Side-chain changes in a nanobody against a Streptomyces PaaX-like protein

The target, a PaaX-like C-terminal domain-containing protein from Streptomyces: MVRYLRFFFEAGVDTPLWPEDMDSEYGYPCDLERLPISPALRAELARLSTWYQSSIDWEYPPNPSPWTGLEQQLFKEQAHTALESLRDELGAEWKVRDESLL

The starting nanobody: QVQLVESGGGLVQAGGSLRLSCAASGFTGRITMSRWYRQAPGKEREWVAAINYFGDKTYYADSVKGRFTISRDNAKNTVYLQMNSLKPEDTAVYYCNVPILYRDYSFKTYWGQGTQVTVSA

A model of the two together, with the target as the first chain:
């Protein structure tokens, strides 16, 4: 039986992992400690989520992101690397849908 | 120091209503995507509801959908859970789970002490 996760970053959210189903045993968003992934990957996902918060103008969130194009590209590359690590650690019993729009 | 003050629990008969509150204070930052969990005796803690920072997106476990409503008041740093049509199986200790986003974009997540909800048949 294949299990599904969604991957995307959200304003004010400390993890990019979300369950497919609302009655998930993993919480909404996912409690990373309930997933079969390493502490190192959990820390990296948290780091990326923290970094993503700096892309938002918290004074006036509808304003354009304060990130430069370079910073956006660096984030995109590291988020992609983290997603690949996530898929590798979870294995074939999981599918992670990339909804990040990066 | 950060304080979370939960209130509103108690004993109620089936079909009744309760409103839980979780008020956060003692910090400089924003309470962000906040959640309610519950834990019944002998069971694992389970997620109940979540609300995003802006308050315009709410999410519910299937077991409470249509009966419970999560809301927030950012001016008061308070998250609420309105529980209607209560059933004996809703009996549990209810916990708020409140992430705080600080000015350096770090998060620190706090749990409330829990408030007992008991629903009698």
């Amino acid at each position: 039986m294949v299990r599904y996760l969604r991957f995307f970053f959200e304003a004010g959210v400390d993890t990019p992992l979300w369950p497919e189903d609302m009655d998930s045993e993993y919480g909404y968003p996912c409690d990373l400690e309930r997933l079969p992934i390493s502490p190192a990957l959990r820390a990296e996902l948290a780091r990326l989520s923290t970094w993503y918060q700096s892309s938002i103008d918290w004074e006036y969130p509808p304003n354009p992101s304060p990130w430069t194009g370079l910073e956006q590209q660096l984030f995109k590359e590291q988020a992609h690397t983290a997603l690949e690590s996530l898929r590798d650690e979870l294995g074939a019993e999981w599918k992670v849908r990339d909804e990040s729009l990066l | 120091q950060v304080q979370l003050v939960e209130s509103g629990g108690g004993l109620v008969q089936a079909g009744g209503s309760l409103r839980l509150s979780c008020a956060a204070s003692g910090f400089t930052g924003r309470i962000t995507m906040s959640r309610w969990y519950r834990q019944a005796p002998g069971k694992e803690r389970e997620w109940v509801a979540a609300i995003n920072y802006f308050g315009d997106k709410t999410y519910y476990a299937d077991s409470v959908k249509g009966r419970f409503t999560i809301s927030r008041d950012n001016a008061k740093n308070t998250v609420y859970l309105q529980m209607n049509s209560l059933k004996p199986e809703d009996t549990a200790v209810y916990y708020c789970n409140v992430p705080i986003l600080y000015r350096d974009y770090s998060f620190k997540t706090y749990w409330g002490q829990g408030t007992q909800v008991t629903v009698s048949a």

The target site consists mostly of loops, including E10 to D14, G27 to D31 and the stretch around W58. W18 lies in a strand, while R34, T50, Q53 and S54 lie in helices. Numbering is sequential along each chain, with no antibody scheme.

All structures and binding outcomes here are predictions, with no affinity measurements behind them. Each candidate is compared with the parent, the best design so far. Changes are always in the nanobody, whose binding loops are CDR1, CDR2 and CDR3.

1. What does Y to H at position 105, in CDR3, do? Prediction: The candidate is far less likely to bind, by the model. The parent's Y105 lies against target Q53, S54 and W58, whereas the histidine version cannot be placed reliably. The smaller, more polar ring may cover this surface poorly. The starting design remains the parent.

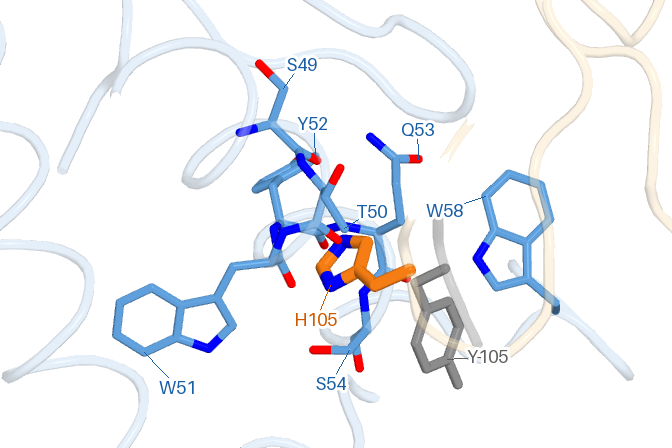
Y to H at position 105, overlaid on the parent's pose near target Q53, S54 and W58, with the old side chain gray, the new one orange and target residues blue. Each close-up shows one of several predicted models, with close polar atoms joined by dashes; only those that persist from model to model count as bonds in the text.

2. How does R to Y at position 30, in CDR1, fare? Prediction: The change is expected to reduce affinity sharply. Tyrosine still touches target W58 but loses arginine's hydrogen bond to its backbone. Framework contacts with target D23, G27 and R34 also disappear, so the cause may be a wider shift in the fit. The parent stays.

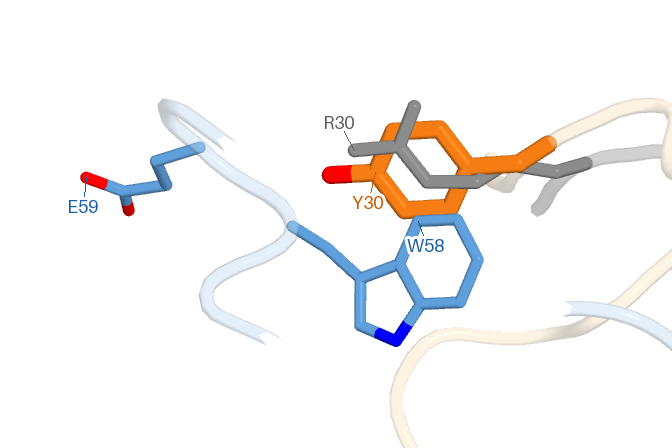
R to Y at position 30, beside target W58 and E59.

3. What if Y to W at position 53, in CDR2, accompanies Y to H at position 105? Prediction: The modelled interaction gets much weaker. Both parent tyrosines touch target W58, and without them no dependable binding arrangement emerges. The histidine alone has a similar effect, so little can be said about the tryptophan. Neither is kept.

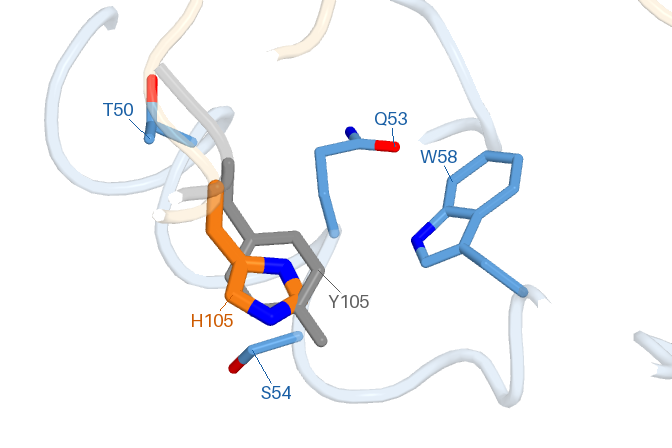
Y to H at position 105, with target T50, Q53, S54 and W58.

4. What comes of M to L at position 33, in CDR1, with N to L at position 52, in CDR2? Prediction: Together they are expected to enhance affinity greatly. Nanobody L33 keeps methionine's contact with target P29 but gives up V13, W18, Y28 and a backbone hydrogen bond with G12. Nanobody L52 reaches target E10, where asparagine had no lasting partner, and nanobody R35 gains a hydrogen bond to the target P29 backbone. The leucines may let the nanobody seat better, though their contributions cannot be separated. This becomes the parent.

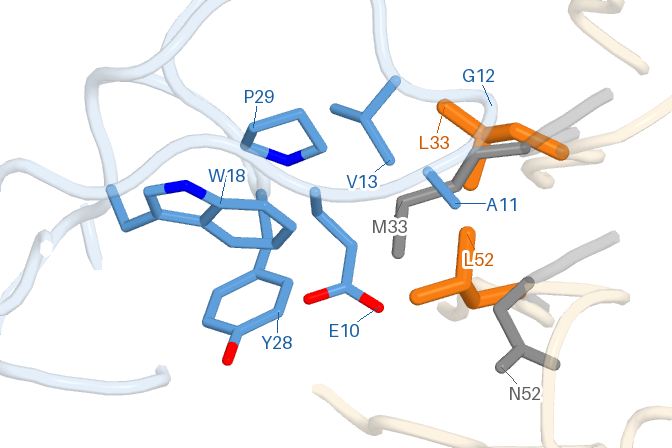
M to L at position 33 and N to L at position 52, among target E10, G12, V13, W18, Y28 and P29.

5. How about F to P at position 54, in CDR2, with F to R at position 107, in CDR3? Prediction: The pair is predicted to be strongly deleterious. Nanobody F54 covers target A11 and P61, and F107 covers target G12 to D14 and Q53. The candidate has no trustworthy placement. Proline restricts the backbone and arginine puts a charge where a nonpolar ring sat, so either could be responsible. The parent is unchanged.

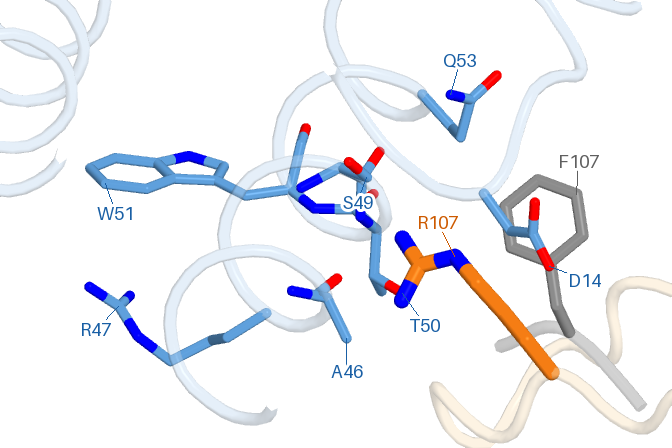
F to R at position 107, overlaid on the parent's pose near target D14, T50 and Q53.

6. What is the effect of K to S at position 108, in CDR3? Prediction: It is predicted to be neutral. Neither side chain holds a lasting contact with the target. Nanobody R30 loses its hydrogen bond to the target W58 backbone, which suggests that this bond alone does not explain candidate 2. The parent keeps K108.

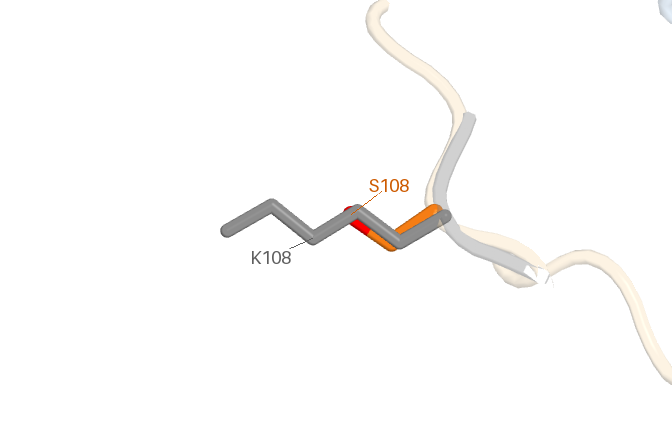
K to S at position 108, with no target residue near enough to show.

7. What follows from K to N at position 57 and Y to R at position 59, both in CDR2? Prediction: The modelled interaction stays about as strong. Position 57 engages the target with neither residue. Arginine's long chain takes over tyrosine's contacts with target M22 and Y28 and adds a hydrogen bond to Y28, without evident benefit. Neither change is carried forward.

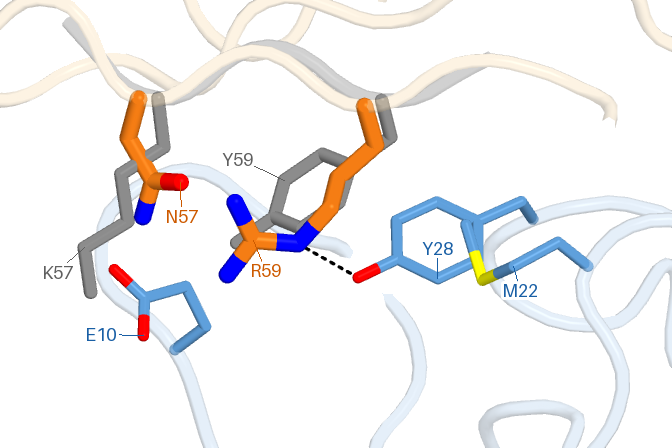
K to N at position 57 and Y to R at position 59, near target E10, M22 and Y28.

8. How does Y to S at position 105 compare? Prediction: Predicted binding is weaker. In this parent, Y105 rests against target T50, Q53, S54 and W58, with a backbone hydrogen bond to T50. Serine only grazes T50, so the lost coverage probably matters. Size cannot be the whole story, since the larger histidine costs more in an earlier parent. Tyrosine stays.

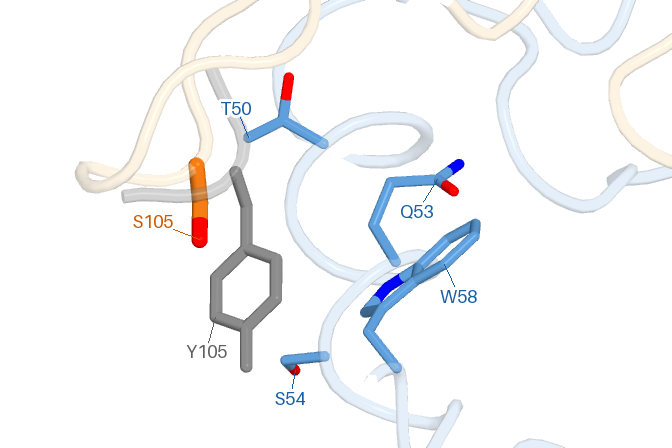
Y to S at position 105, facing target T50, Q53, S54 and W58.

9. What happens with L to I at position 52 and F to Y at position 107? Prediction: The combination is predicted to be deleterious. Isoleucine adds target V13 and W18 to the E10 contact. Tyrosine trades snug contact with target G12 for hydrogen bonds to the G12 and V13 backbones. Elsewhere, nanobody P99 meets target D14, while R45 pairs with target D31 but nears the like-charged R34. These mostly favorable-looking contacts do not explain the decline, and the pair is dropped.

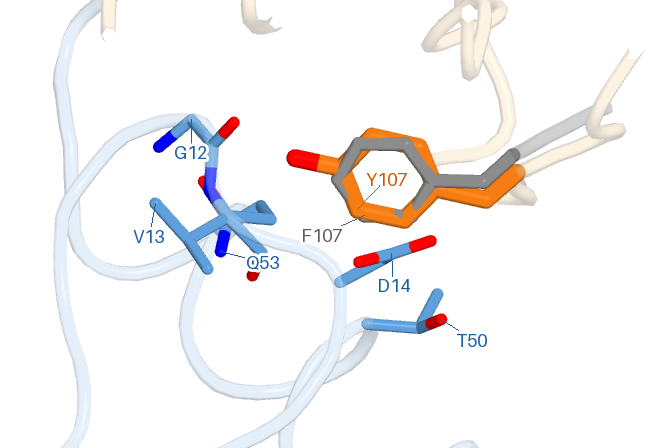
F to Y at position 107, beside target G12, V13, D14 and Q53.

10. What does G to S at position 55, in CDR2, bring? Prediction: Predicted binding is stronger. Glycine has no lasting target partner, and serine only brushes target E10. Elsewhere, nanobody L52 gains target W18 and W47 forms a backbone hydrogen bond with target S24, while R30 loses its bond to target W58. Serine is less flexible than glycine and may help by steadying the loop. The candidate is the new parent.

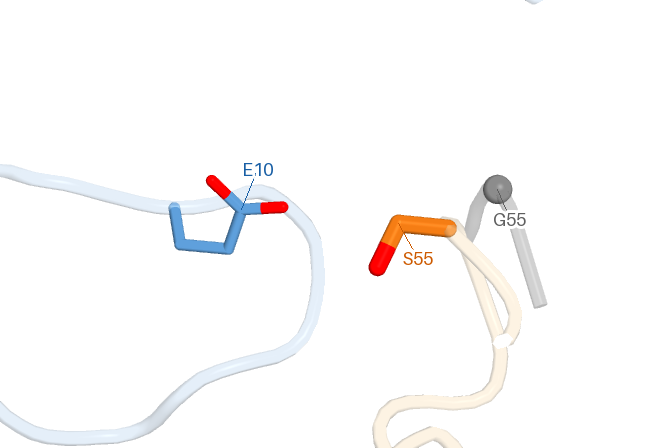
G to S at position 55, next to target E10.

11. And D to G at position 56, next door? Prediction: This candidate is less likely to bind, by the model. Neither residue has a persistent target contact, yet the framework loses its contacts with target S24 and a backbone hydrogen bond with M22. Nanobody D62 also approaches the like-charged target D23. A more flexible CDR2 might shift the fit indirectly. The parent retains D56.

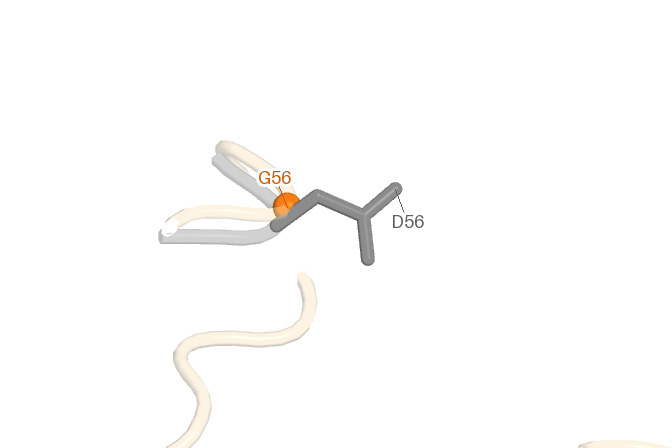
D to G at position 56, with no target residue within drawing range.

12. Where do Y to F at position 105 and F to L at position 107 lead? Prediction: A large reduction in affinity is expected. The parent's two rings span target G12 to D14, T50, Q53, S54 and W58, and the candidate finds no convincing position on the target. One change removes a hydroxyl and the other a flat ring, so hydrophobic character alone seems insufficient, though either may carry the cost. Both are discarded.

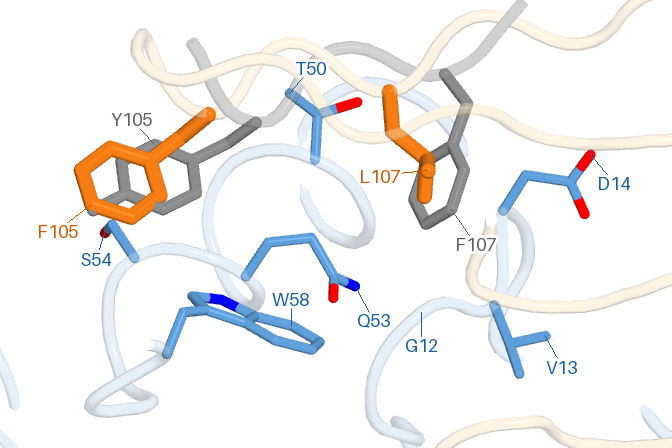
Y to F at position 105 and F to L at position 107, with target G12, V13, D14, Q53 and W58.

13. What results from P to K at position 99, in CDR3? Prediction: It is predicted to be beneficial. Proline merely touches target D14, whereas lysine keeps that contact and adds a salt bridge. Pairing with the acidic side chain is the likeliest source of the gain. Nanobody F54 also reaches target I56, while E46 leaves target S24. This candidate takes over as parent.

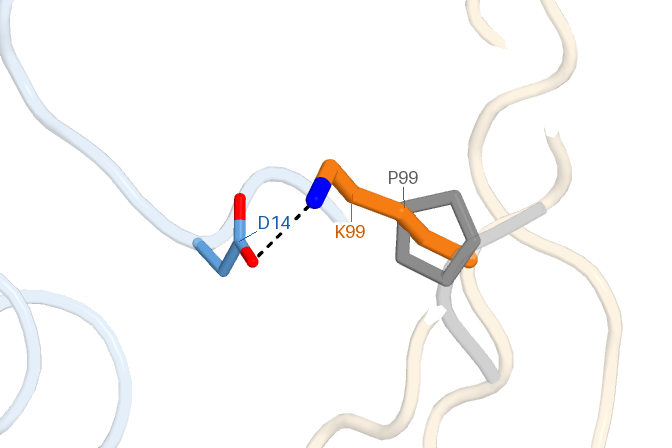
P to K at position 99, beside target D14.

14. How does T to I at position 32, in CDR1, turn out? Prediction: Predicted binding is far weaker. Both residues touch target G12, but only threonine hydrogen-bonds to its backbone. Isoleucine is also branched but lacks a hydroxyl, and probably leaves that polar backbone without a partner. Nanobody Y59 gains target M22 and F54 loses target I56. The parent keeps T32.

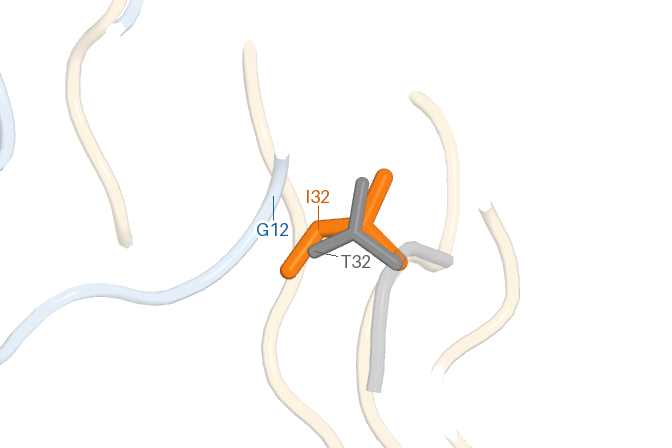
T to I at position 32, against target G12.

15. What about L to T at position 33? Prediction: Affinity is expected to stay much the same. Leucine's contact with target P29 gives way to a hydrogen bond with the target G12 backbone. Nanobody S55 bonds to target E10, while L52 loses E10 and F54 loses target I56. The gains and losses appear to cancel, and L33 remains.

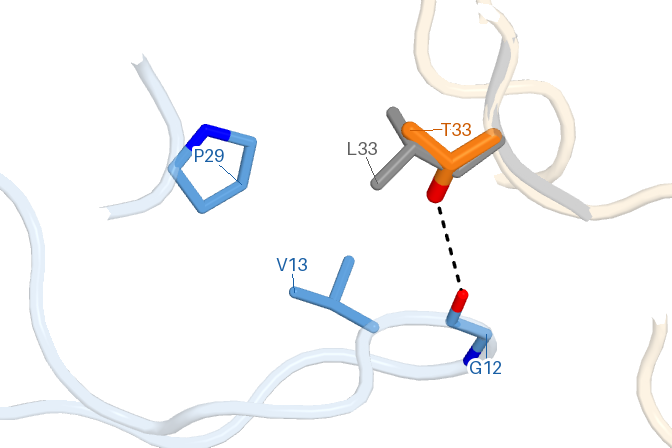
L to T at position 33, near target G12, V13 and P29.

16. What does Y to N at position 59 do? Prediction: The modelled interaction is essentially unchanged. Tyrosine here touches target Y28, while asparagine also hydrogen-bonds to it and reaches M22. Further contacts, including a salt bridge from nanobody E44 to target R34, bring no clear gain. As with arginine, position 59 seems tolerant of a polar residue. The parent stands.

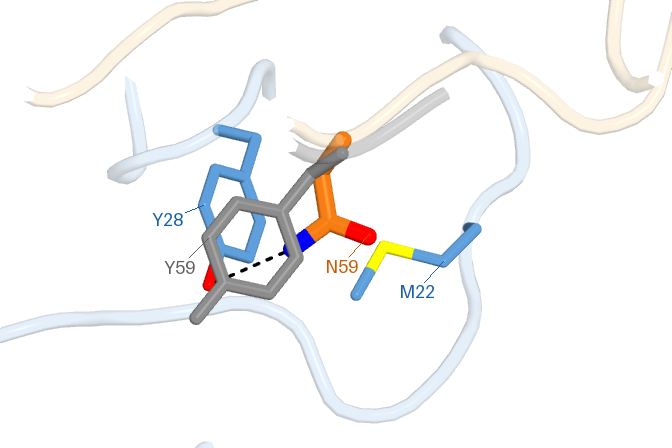
Y to N at position 59, with target M22 and Y28.

17. How does F to W at position 54 fare? Prediction: The change is predicted to be neutral. Both rings lie against target A11, I56, W58 and P61. This largely nonpolar patch apparently has room for tryptophan but offers it no new partner. F54 is retained.

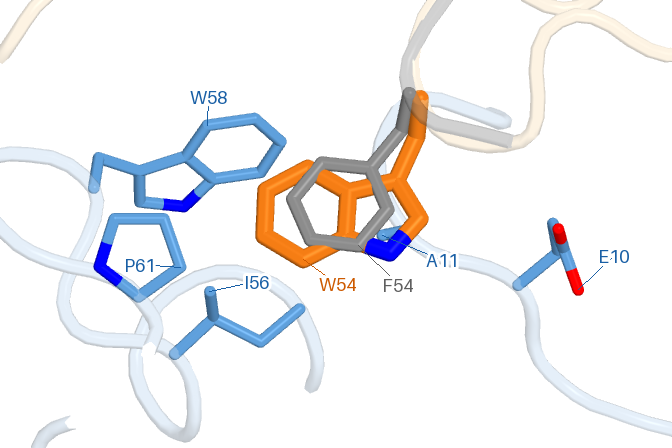
F to W at position 54, among target A11, I56, W58 and P61.

18. What comes of L to F at position 52? Prediction: The candidate is about as likely to bind, by the model. Phenylalanine keeps target V13 and W18 and exchanges E10 for Y28 and P29. Either hydrophobic side chain seems able to occupy this space, so the parent keeps L52.

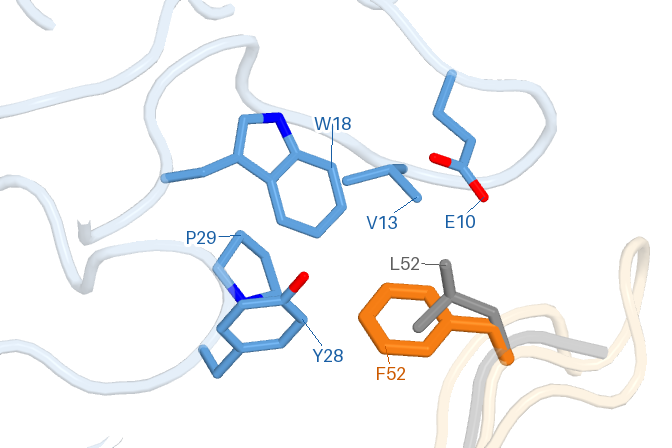
L to F at position 52, with target E10, V13, W18, Y28 and P29.

19. What happens with R to Y at position 35, in CDR1? Prediction: The modelled interaction weakens drastically. Arginine hydrogen-bonds to the target P29 backbone and forms a salt bridge with target D31. With tyrosine, the nanobody's placement becomes uncertain, probably because an uncharged, rigid ring cannot serve both partners. R35 stays.

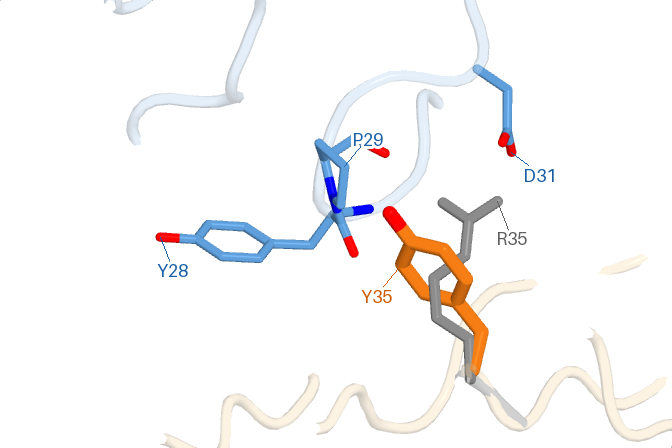
R to Y at position 35, overlaid on the parent's pose near target Y28, P29 and D31.

The best design overall is candidate 13, which carries M to L at position 33, N to L at position 52, G to S at position 55 and P to K at position 99. Its interface is modelled with confidence, and its predicted binding is far stronger than the starting design's.

The final nanobody: QVQLVESGGGLVQAGGSLRLSCAASGFTGRITLSRWYRQAPGKEREWVAAILYFSDKTYYADSVKGRFTISRDNAKNTVYLQMNSLKPEDTAVYYCNVKILYRDYSFKTYWGQGTQVTVSA

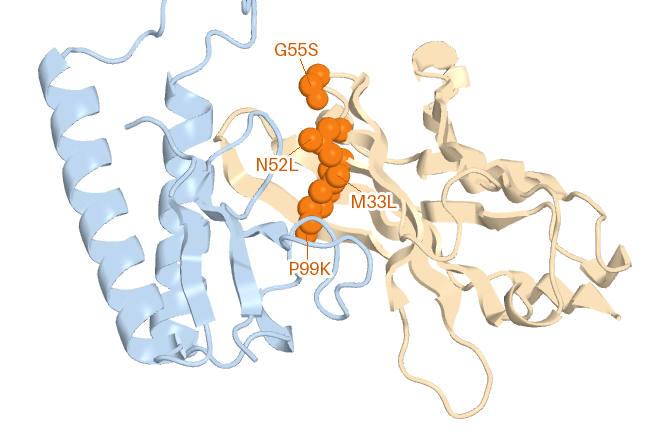
The whole final complex, with the target pale blue, the nanobody pale orange and the side chains that differ from the start as orange spheres.

What does this target want from a binder? The predictions favor positive side chains facing its aspartates: nanobody R35 at target D31 and K99 at target D14. They also favor threonine at position 32, bonding to the target G12 backbone. Around target W58 and the nearby helix, they favor R30 and the large ring of Y105. Nanobody F107 bridges target G12 to D14 and Q53, and every candidate replacing it does worse, though always alongside another change.

In CDR2, the predictions favor leucine or phenylalanine at position 52, over target V13 and W18, and an aromatic ring at 54, over target A11 and P61. Serine at 55 and aspartate at 56 are each preferred to glycine, perhaps for loop shape. Positions 33, 57, 59 and 108 allow some variation.

The predictions argue against tyrosine in place of nanobody R30 or R35, isoleucine at 32, and smaller residues at 105. They also caution against trusting extra contacts alone, since new hydrogen bonds at positions 59 and 107 come with no gain in modelled binding.